# Nanobody variants against an HTH dtxR-type domain-containing protein

Target, an HTH dtxR-type domain-containing protein from the Terrabacteria group (possibly a single domain of it): MEMEKKLTESIEDYIETIYLDFSQDNRGVRITDLAQAMGVSKASANDAVKKLKSLGYVEHERYGQIYLTDSGEAMGIKIYEKHCIITKFLNQVLDVSPKVAENDACCIEHIISDETFEKMKAYLKDNE

Starting nanobody (VHH): EVQLVESGGGLVKPGGSLRLSCAASGFTVFTNLMAWFRQAPGKEREFVSAIGLREYAYYARSVKGRFTISRDNAKNSLYLQMNSLRAEDTAVYYCAAGDPVGISSSPSAFDYWGQGTLVTVSS

Co-folded model of the target and the binder:
Amino acid sequence: MEMEKKLTESIEDYIETIYLDFSQDNRGVRITDLAQAMGVSKASANDAVKKLKSLGYVEHERYGQIYLTDSGEAMGIKIYEKHCIITKFLNQVLDVSPKVAENDACCIEHIISDETFEKMKAYLKDNE
Amino acid sequence: EVQLVESGGGLVKPGGSLRLSCAASGFTVFTNLMAWFRQAPGKEREFVSAIGLREYAYYARSVKGRFTISRDNAKNSLYLQMNSLRAEDTAVYYCAAGDPVGISSSPSAFDYWGQGTLVTVSS
Repeated sequence: MEMEKKLTESIEDYIETIYLDFSQDNRGVRITDLAQAMGVSKASANDAVKKLKSLGYVEHERYGQIYLTDSGEAMGIKIYEKHCIITKFLNQVLDVSPKVAENDACCIEHIISDETFEKMKAYLKDNE
Repeated sequence: EVQLVESGGGLVKPGGSLRLSCAASGFTVFTNLMAWFRQAPGKEREFVSAIGLREYAYYARSVKGRFTISRDNAKNSLYLQMNSLRAEDTAVYYCAAGDPVGISSSPSAFDYWGQGTLVTVSS
């Protein structure tokens, strides 16, 4: 049984990981590489990819590689923006240390409402 | 005042290695998109590498596998380890900083620039 990050995993972490680590140089991702990047079993990564495919976020190519669709890439961009804005807010506004800010942002980015996020973003812009 | 100061440039033979440093003051390297660009004589400034939040690093195709970007948040510094250097790597190398939101290799995405450090790869 695979218990590593299963309780804290989200579909969004997979999309962000594929977006950042693999799709930027137009290479597909293999299940084994994705599993290693996520710190999970191959079975868990395969289940997540099946869900991502059913949601329209990824597709397969020949040789078993996985690519983001246009909607998957748009979602990856959005999730990474949330990570960046939340990390910056925690560090620059609240004076949270870099490591803690990154760790907290990784969690908050998946649960934050659009209203709260947009207010954080606006605050940073107004206080540049 | 924001300042970026590059160092570590010099003359090196083909196949050699060199490590560039960029010391930042007036802002925090951690919360910025940090990049290296280079400019050879008579050419436009070209992207080399960048590193952002989540330690996400990306590279121009011509240097991928040979160059490694890194940063040290405690020293507020950015680094470029250059291995397997070639004559075409000869250029002035610039440290740059820009908005952490987004991923870009365009010079227009970067607001702050250093003065540059010369790297010469010659026999």

The site was largely helical. The binder's CDR1 lay against target Thr87, Asn91, Gln92, Pro98 and Glu102. CDR2 reached from target Glu16 and Leu20 across Tyr80, His83 and Cys84, and CDR3 met target Tyr19, Glu81 and Ile85. Numbering is sequential along each chain and follows no antibody scheme.

All structures and binding outcomes here are predictions, with no experimental measurements behind them. Each design was built on, and compared with, the best sequence so far, termed the incumbent.

## p.Arg54Ser

In CDR2, Arg54 formed a salt bridge with target Glu16 and lay against His83. Set against the incumbent, the serine variant was predicted to be a weaker binder and was dropped. Ser54 hydrogen-bonded to target His83 and Glu102, but these bonds apparently could not replace a long, positively charged side chain reaching Glu16.

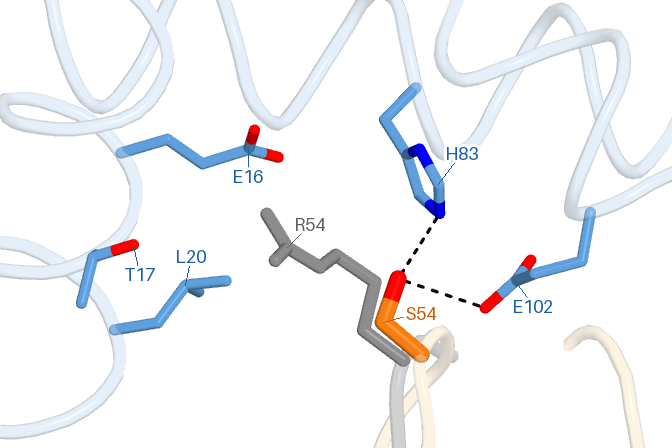
The p.Arg54Ser site, with the old side chain in gray, the new one in orange, and target Glu16, His83 and Glu102 in blue. Each close-up shows one of several predicted models, with close polar atoms joined by dashes; the description keeps to bonds found in a majority of the models.

## p.Pro100Ile

Pro100 in CDR3 only grazed target Tyr80 and Cys84. The binder bearing isoleucine was computed to engage the target more tightly and became the incumbent. Ile100 packed against target Cys84, and binder Leu53 gained contact with target His83. The branched aliphatic side chain probably covered helix surface that proline had left open.

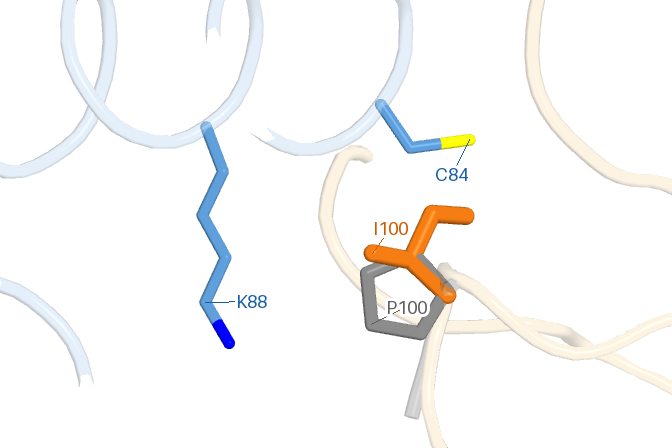
The p.Pro100Ile site with target Cys84 and Lys88.

## p.Thr31Leu/p.Leu53Tyr/p.Ile100Met

Binder Thr31 hydrogen-bonded to target Gln92, binder Leu53 sat among target His83, Cys84, Thr87 and Glu102, and binder Ile100 touched Cys84. The triple variant was expected to bind far worse and was discarded. Leu31 kept only target Lys88, while Tyr53 and Met100 both contacted target Tyr80, Cys84 and Thr87. Binder Arg54 lost its salt bridge, suggesting that the added bulk displaced CDR2, although no single mutation could be blamed.

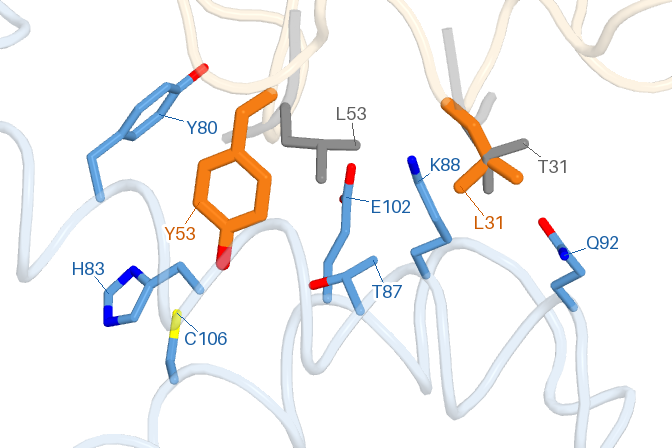
The p.Leu53Tyr and p.Thr31Leu sites with target Tyr80, His83, Lys88 and Gln92.

## p.Tyr58Lys/p.Val101Thr

Tyr58 in CDR2 had no stable target contact, and Val101 in CDR3 rested on target Glu81 and Ile85. The variant showed improved predicted binding, and both mutations were carried forward. Lys58 reached target Gln24 and Thr101 kept valine's contacts, although binder Tyr56 lost a hydrogen bond to the target Leu20 backbone. Either lysine's reach or a more polar neighbor for Glu81 may have helped.

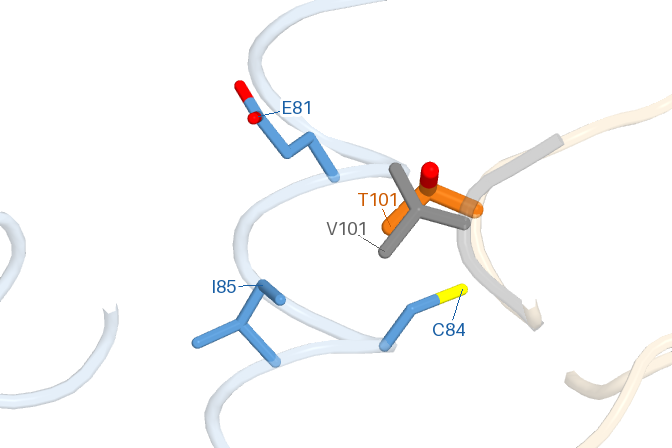
The p.Val101Thr site with target Glu81, Cys84 and Ile85.

## p.Gly52Val/p.Tyr59Ala/p.Thr101Tyr

Binder Gly52 and Tyr59 brushed target Tyr80 and Gln24, respectively, and binder Thr101 contacted target Glu81 and Ile85. Relative to the incumbent, this design was modelled as a much weaker binder and was not retained. Val52 gained nothing, Ala59 made no lasting contact, and Tyr101 kept only Ile85. Crowding at position 52 or 101 was plausible, but the contacts did not explain so large a loss.

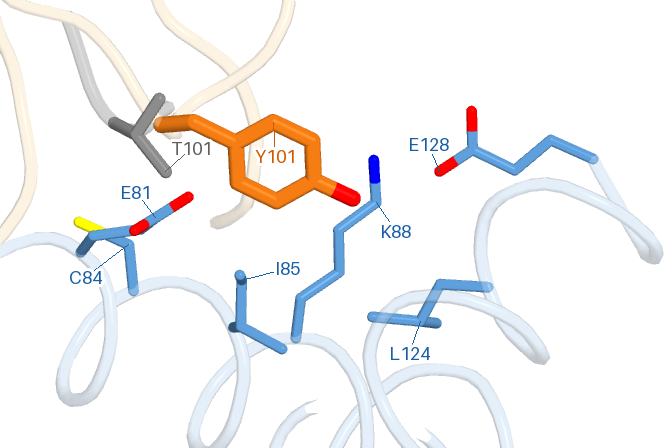
The p.Thr101Tyr site with target Glu81, Ile85 and Lys88.

## p.Thr31Ser/p.Leu53His/p.Tyr56Ser

Binder Thr31 touched target Lys88, Asn91 and Gln92, binder Leu53 covered the patch around target Cys84, and binder Tyr56 lay on target Leu20. With all three replaced, the binder was predicted to engage far less tightly, and the incumbent stood. Ser31, His53 and Ser56 formed hydrogen bonds to target Asn91, Glu102 and Tyr80, respectively. These bonds probably did not repay the loss of nonpolar surface and the cost of stripping water from polar groups.

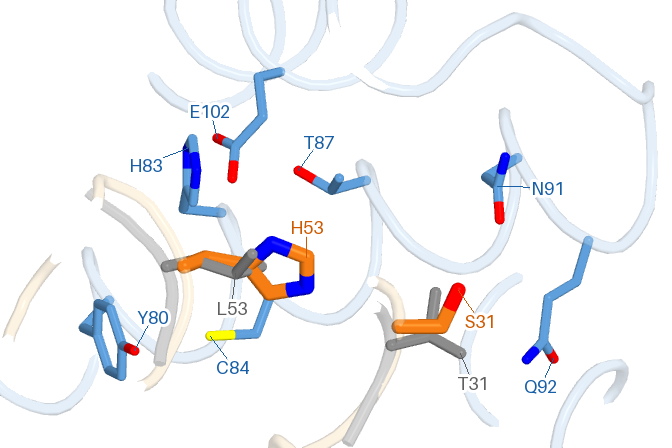
The p.Leu53His and p.Thr31Ser sites with target Cys84, Asn91, Gln92 and Glu102.

## p.Phe30Gly

The ring of Phe30 in CDR1 spanned target Thr87, Asn91, Pro98 and Glu102. The glycine variant was expected to bind far worse and was set aside. Gly30 held none of these contacts, and new hydrogen bonds from binder Thr28 and Thr31 to target Asn91 did not compensate. This single mutation pointed to the ring as a major anchor.

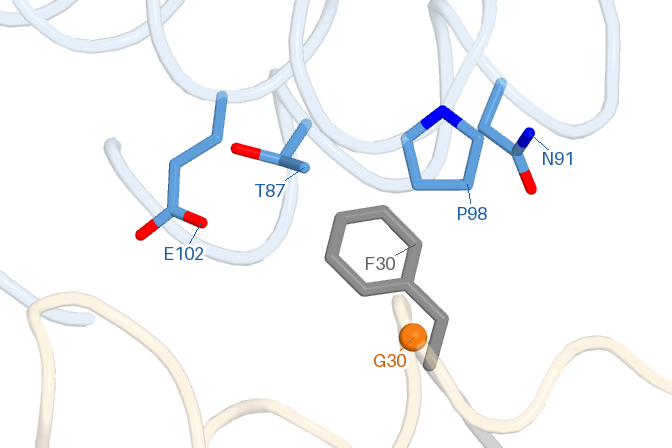
The p.Phe30Gly site with target Thr87, Asn91, Pro98 and Glu102.

## p.Leu53Ile

Binder Leu53 contacted target His83, Cys84, Thr87 and Glu102, and its backbone hydrogen-bonded to Tyr80. The variant showed reduced computed binding and was dropped. Ile53 lost both that bond and the Glu102 contact. Because the two residues are isomers, the likely cause was shape, with branching next to the backbone fitting less well.

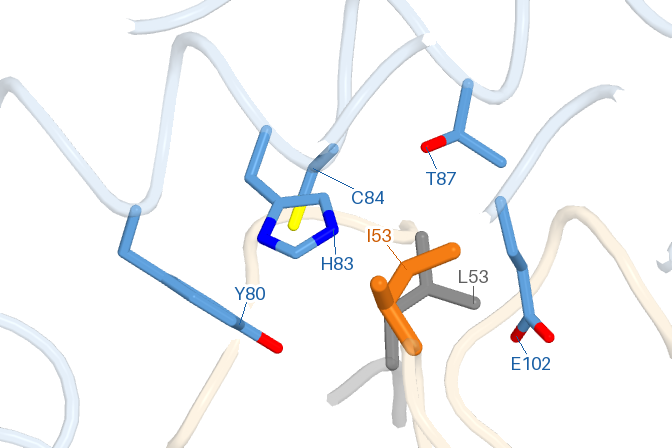
The p.Leu53Ile site with target Tyr80, His83, Cys84, Thr87 and Glu102.

## p.Phe30Leu/p.Gly102Tyr

Binder Phe30 covered target Thr87, Asn91, Pro98 and Glu102, whereas binder Gly102 only skimmed target Tyr80. Set against the incumbent, the variant was a weaker predicted binder and was not kept. Leu30 no longer reached target Glu102, and binder Tyr102 found no stable partner. Reduced coverage at position 30 may have outweighed a new salt bridge from binder Arg54 to target Asp13, though the tyrosine could also have contributed.

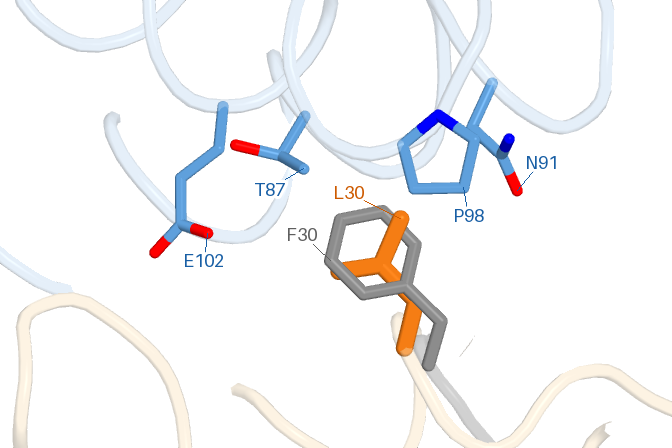
The p.Phe30Leu site with target Thr87, Asn91, Pro98 and Glu102.

## p.Gly52Leu/p.Tyr56Ser/p.Ile100Lys

Binder Gly52 lay at the edge of target Tyr80, while binder Tyr56 and Ile100 rested on target Leu20 and Cys84, respectively. The mutated binder was modelled as engaging far less tightly and was discarded. Leu52 made only marginal contacts, Ser56 traded Leu20 for a hydrogen bond to target Asp21, and Lys100 left Cys84. Losing two hydrophobic contacts probably cost more than binder Asp99 recovered by pairing with target Lys88.

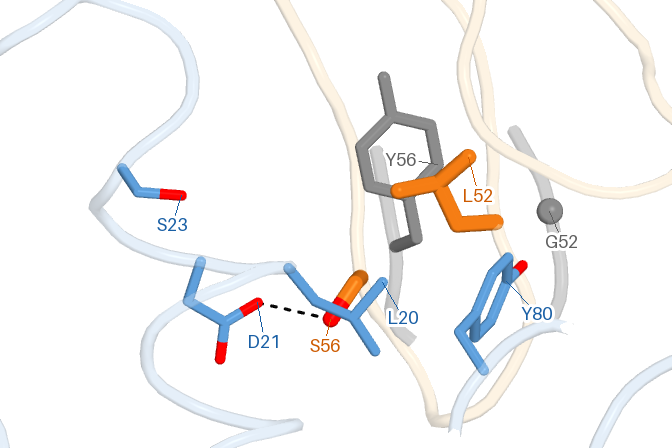
The p.Tyr56Ser and p.Gly52Leu sites with target Leu20, Asp21 and Tyr80.

## p.Pro107Val

Pro107 in CDR3 made no persistent contact with the target. The valine variant was expected to bind about equally, and proline was kept. Val107 also stayed clear of the target, consistent with a position outside the interface.

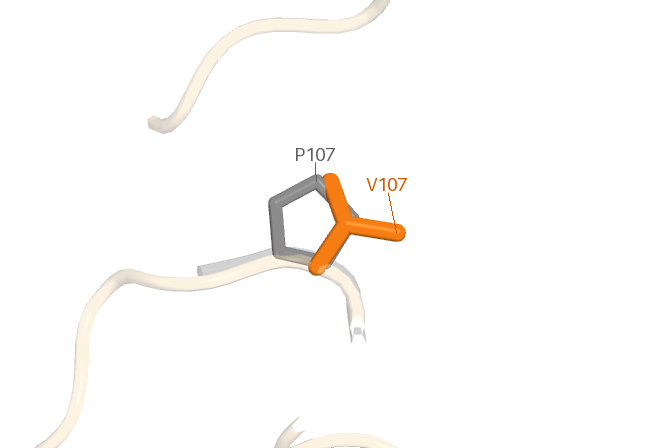
The p.Pro107Val site, with no target residue near enough to be drawn.

## p.Ala57Thr/p.Ile100Val/p.Gly102Ser

The backbone of binder Ala57 hydrogen-bonded to target Gln24; in CDR3, Ile100 touched target Cys84 and Gly102 grazed target Tyr80. The variant showed improved modelled binding and became the incumbent. Each new residue kept its predecessor's contact, while binder Leu53 lost target His83 and binder Lys64 lost a salt bridge to target Asp25. The contacts did not explain the gain, and none of the mutations was tested alone.

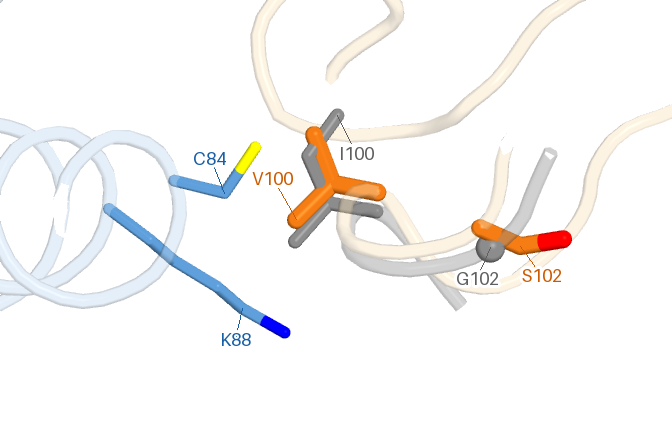
The p.Ile100Val and p.Gly102Ser sites with target Cys84 and Lys88.

## p.Leu53His/p.Thr57Leu/p.Ile103Asn

Binder Leu53 lay on target Cys84, Thr87 and Glu102, binder Thr57 bonded to target Gln24, and binder Ile103 met target Tyr19, Ser23 and Tyr80. Against the incumbent, this design was computed to be a far weaker binder and was rejected. His53 remained in contact, but Leu57 lost the backbone bond, Asn103 scarcely reached the target, and binder Lys58 released target Ser23. Weakened packing around target Tyr19, Ser23 and Gln24 was a likely contributor.

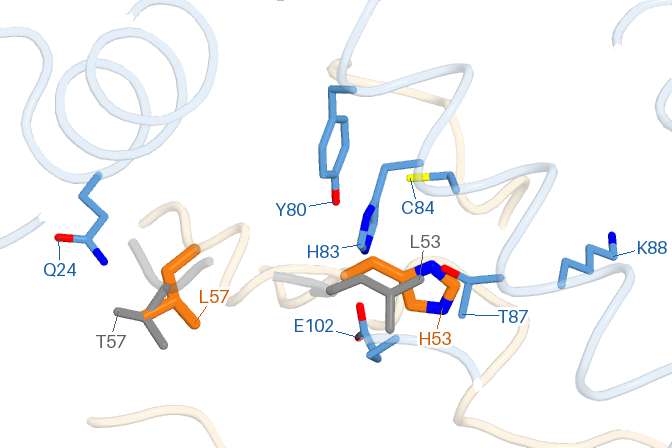
The p.Leu53His and p.Thr57Leu sites with target Gln24, Tyr80, Cys84 and Glu102.

## p.Thr31Leu

Thr31 in CDR1 contacted target Lys88 and Asn91 and hydrogen-bonded to Gln92. The binder bearing leucine was predicted to engage about as tightly as the incumbent, which was retained. Leu31 kept Lys88 and Asn91 but lost Gln92, and binder Leu53 regained target His83. The hydrogen bond thus appeared dispensable, and this mutation alone was unlikely to explain the large loss in the earlier triple variant containing it.

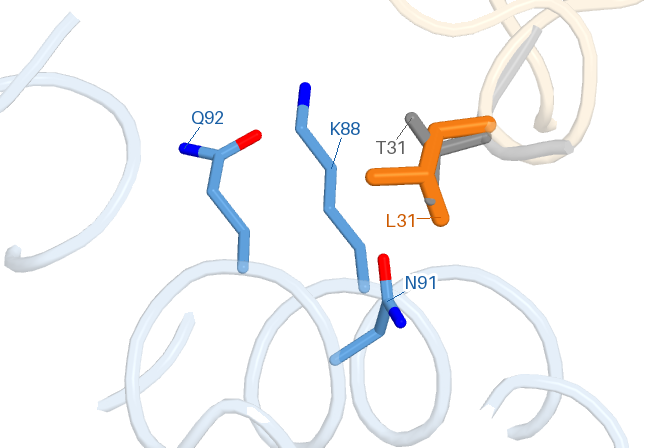
The p.Thr31Leu site with target Lys88, Asn91 and Gln92.

## p.Phe30Lys/p.Leu53Ile/p.Ser102Gln

Binder Phe30 and Leu53 both contacted target Thr87 and Glu102, and binder Ser102 brushed target Tyr80. The variant was expected to bind far worse and was dropped. It could not be placed reliably on the target, so no new contacts were assigned. The result was consistent with the sensitivity of positions 30 and 53 to single mutations.

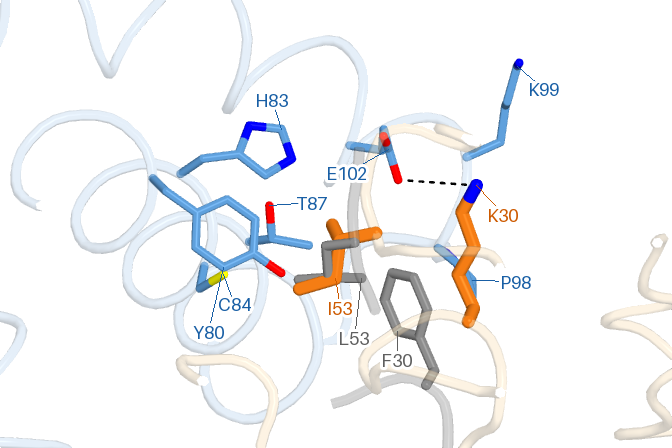
The p.Leu53Ile and p.Phe30Lys sites with target Tyr80, Thr87, Pro98 and Glu102.

## p.Lys58Arg

Binder Lys58 lay along target Ser23 and Gln24 and hydrogen-bonded to the Ser23 backbone. The variant showed essentially unchanged predicted binding, and lysine stayed. Arg58 preserved the Ser23 interactions without touching Gln24, suggesting that either long, basic donor could serve.

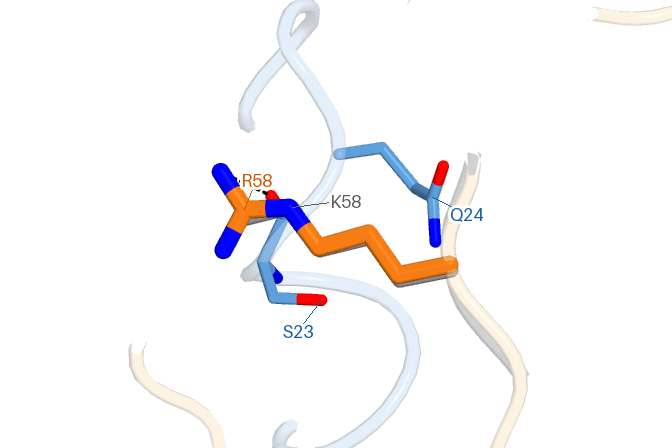
The p.Lys58Arg site with target Ser23 and Gln24.

## p.Leu53Tyr

Binder Leu53 sat against target Cys84, Thr87 and Glu102, with its backbone bonded to Tyr80. Set against the incumbent, the tyrosine variant was modelled as a weaker binder and was not adopted. Tyr53 kept these contacts and added target His83. However, binder Thr31 lost its bond to target Gln92, and binder Lys58 and Val100 lost packing against target Ser23 and Cys84, respectively. The larger ring may have pushed the surrounding loops away.

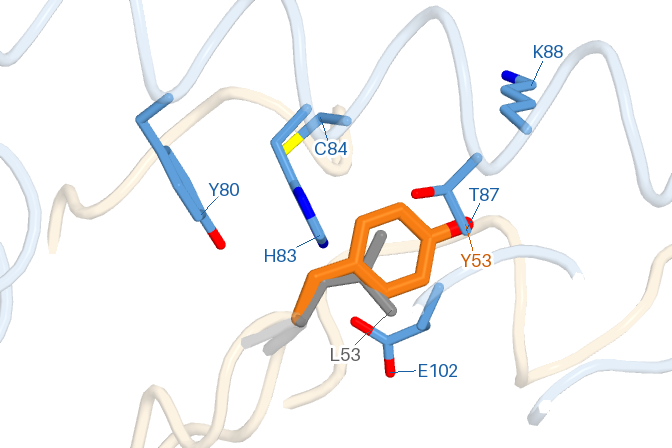
The p.Leu53Tyr site with target Tyr80, His83, Cys84, Thr87 and Glu102.

## Final design and preferences of the site

The best design of the series carried p.Ala57Thr/p.Tyr58Lys/p.Pro100Val/p.Val101Thr/p.Gly102Ser relative to the start. It was predicted to bind far better than the starting nanobody, and its interface was modelled with confidence.

Final sequence: EVQLVESGGGLVKPGGSLRLSCAASGFTVFTNLMAWFRQAPGKEREFVSAIGLREYTKYARSVKGRFTISRDNAKNSLYLQMNSLRAEDTAVYYCAAGDVTSISSSPSAFDYWGQGTLVTVSS

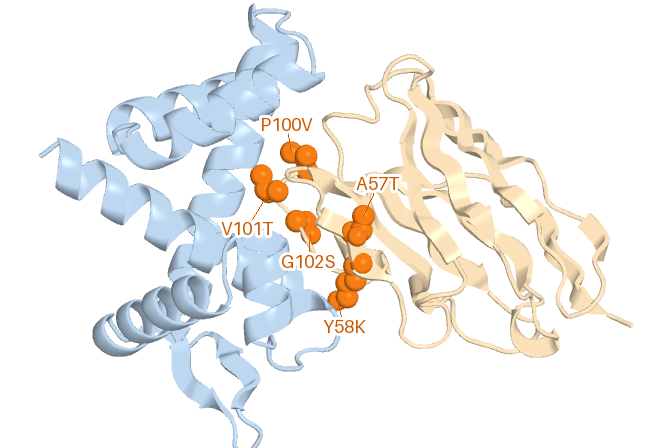
The final complex, with the target in pale blue, the binder in pale orange, and side chains that differ from the start as orange spheres.

The predictions favored a binder built around an aromatic Phe30 over target Thr87, Asn91, Pro98 and Glu102, a closely fitting Leu53 beside target Cys84, and a cationic Arg54 paired with target Glu16. In CDR3, they favored isoleucine or valine at position 100, against Cys84. Combined mutations gave less direct support for a compact residue at binder position 101, glycine at 52, and nonpolar packing by Tyr56 and Ile103. Lysine or arginine suited position 58 near target Ser23, while positions 31 and 107 tolerated leucine and valine, respectively.

The predictions disfavored removing the ring at binder position 30, changing the branching or bulk at 53, and giving up the long, charged side chain at 54. Designs that exchanged hydrophobic packing residues for polar ones also fared poorly, even when they gained hydrogen bonds.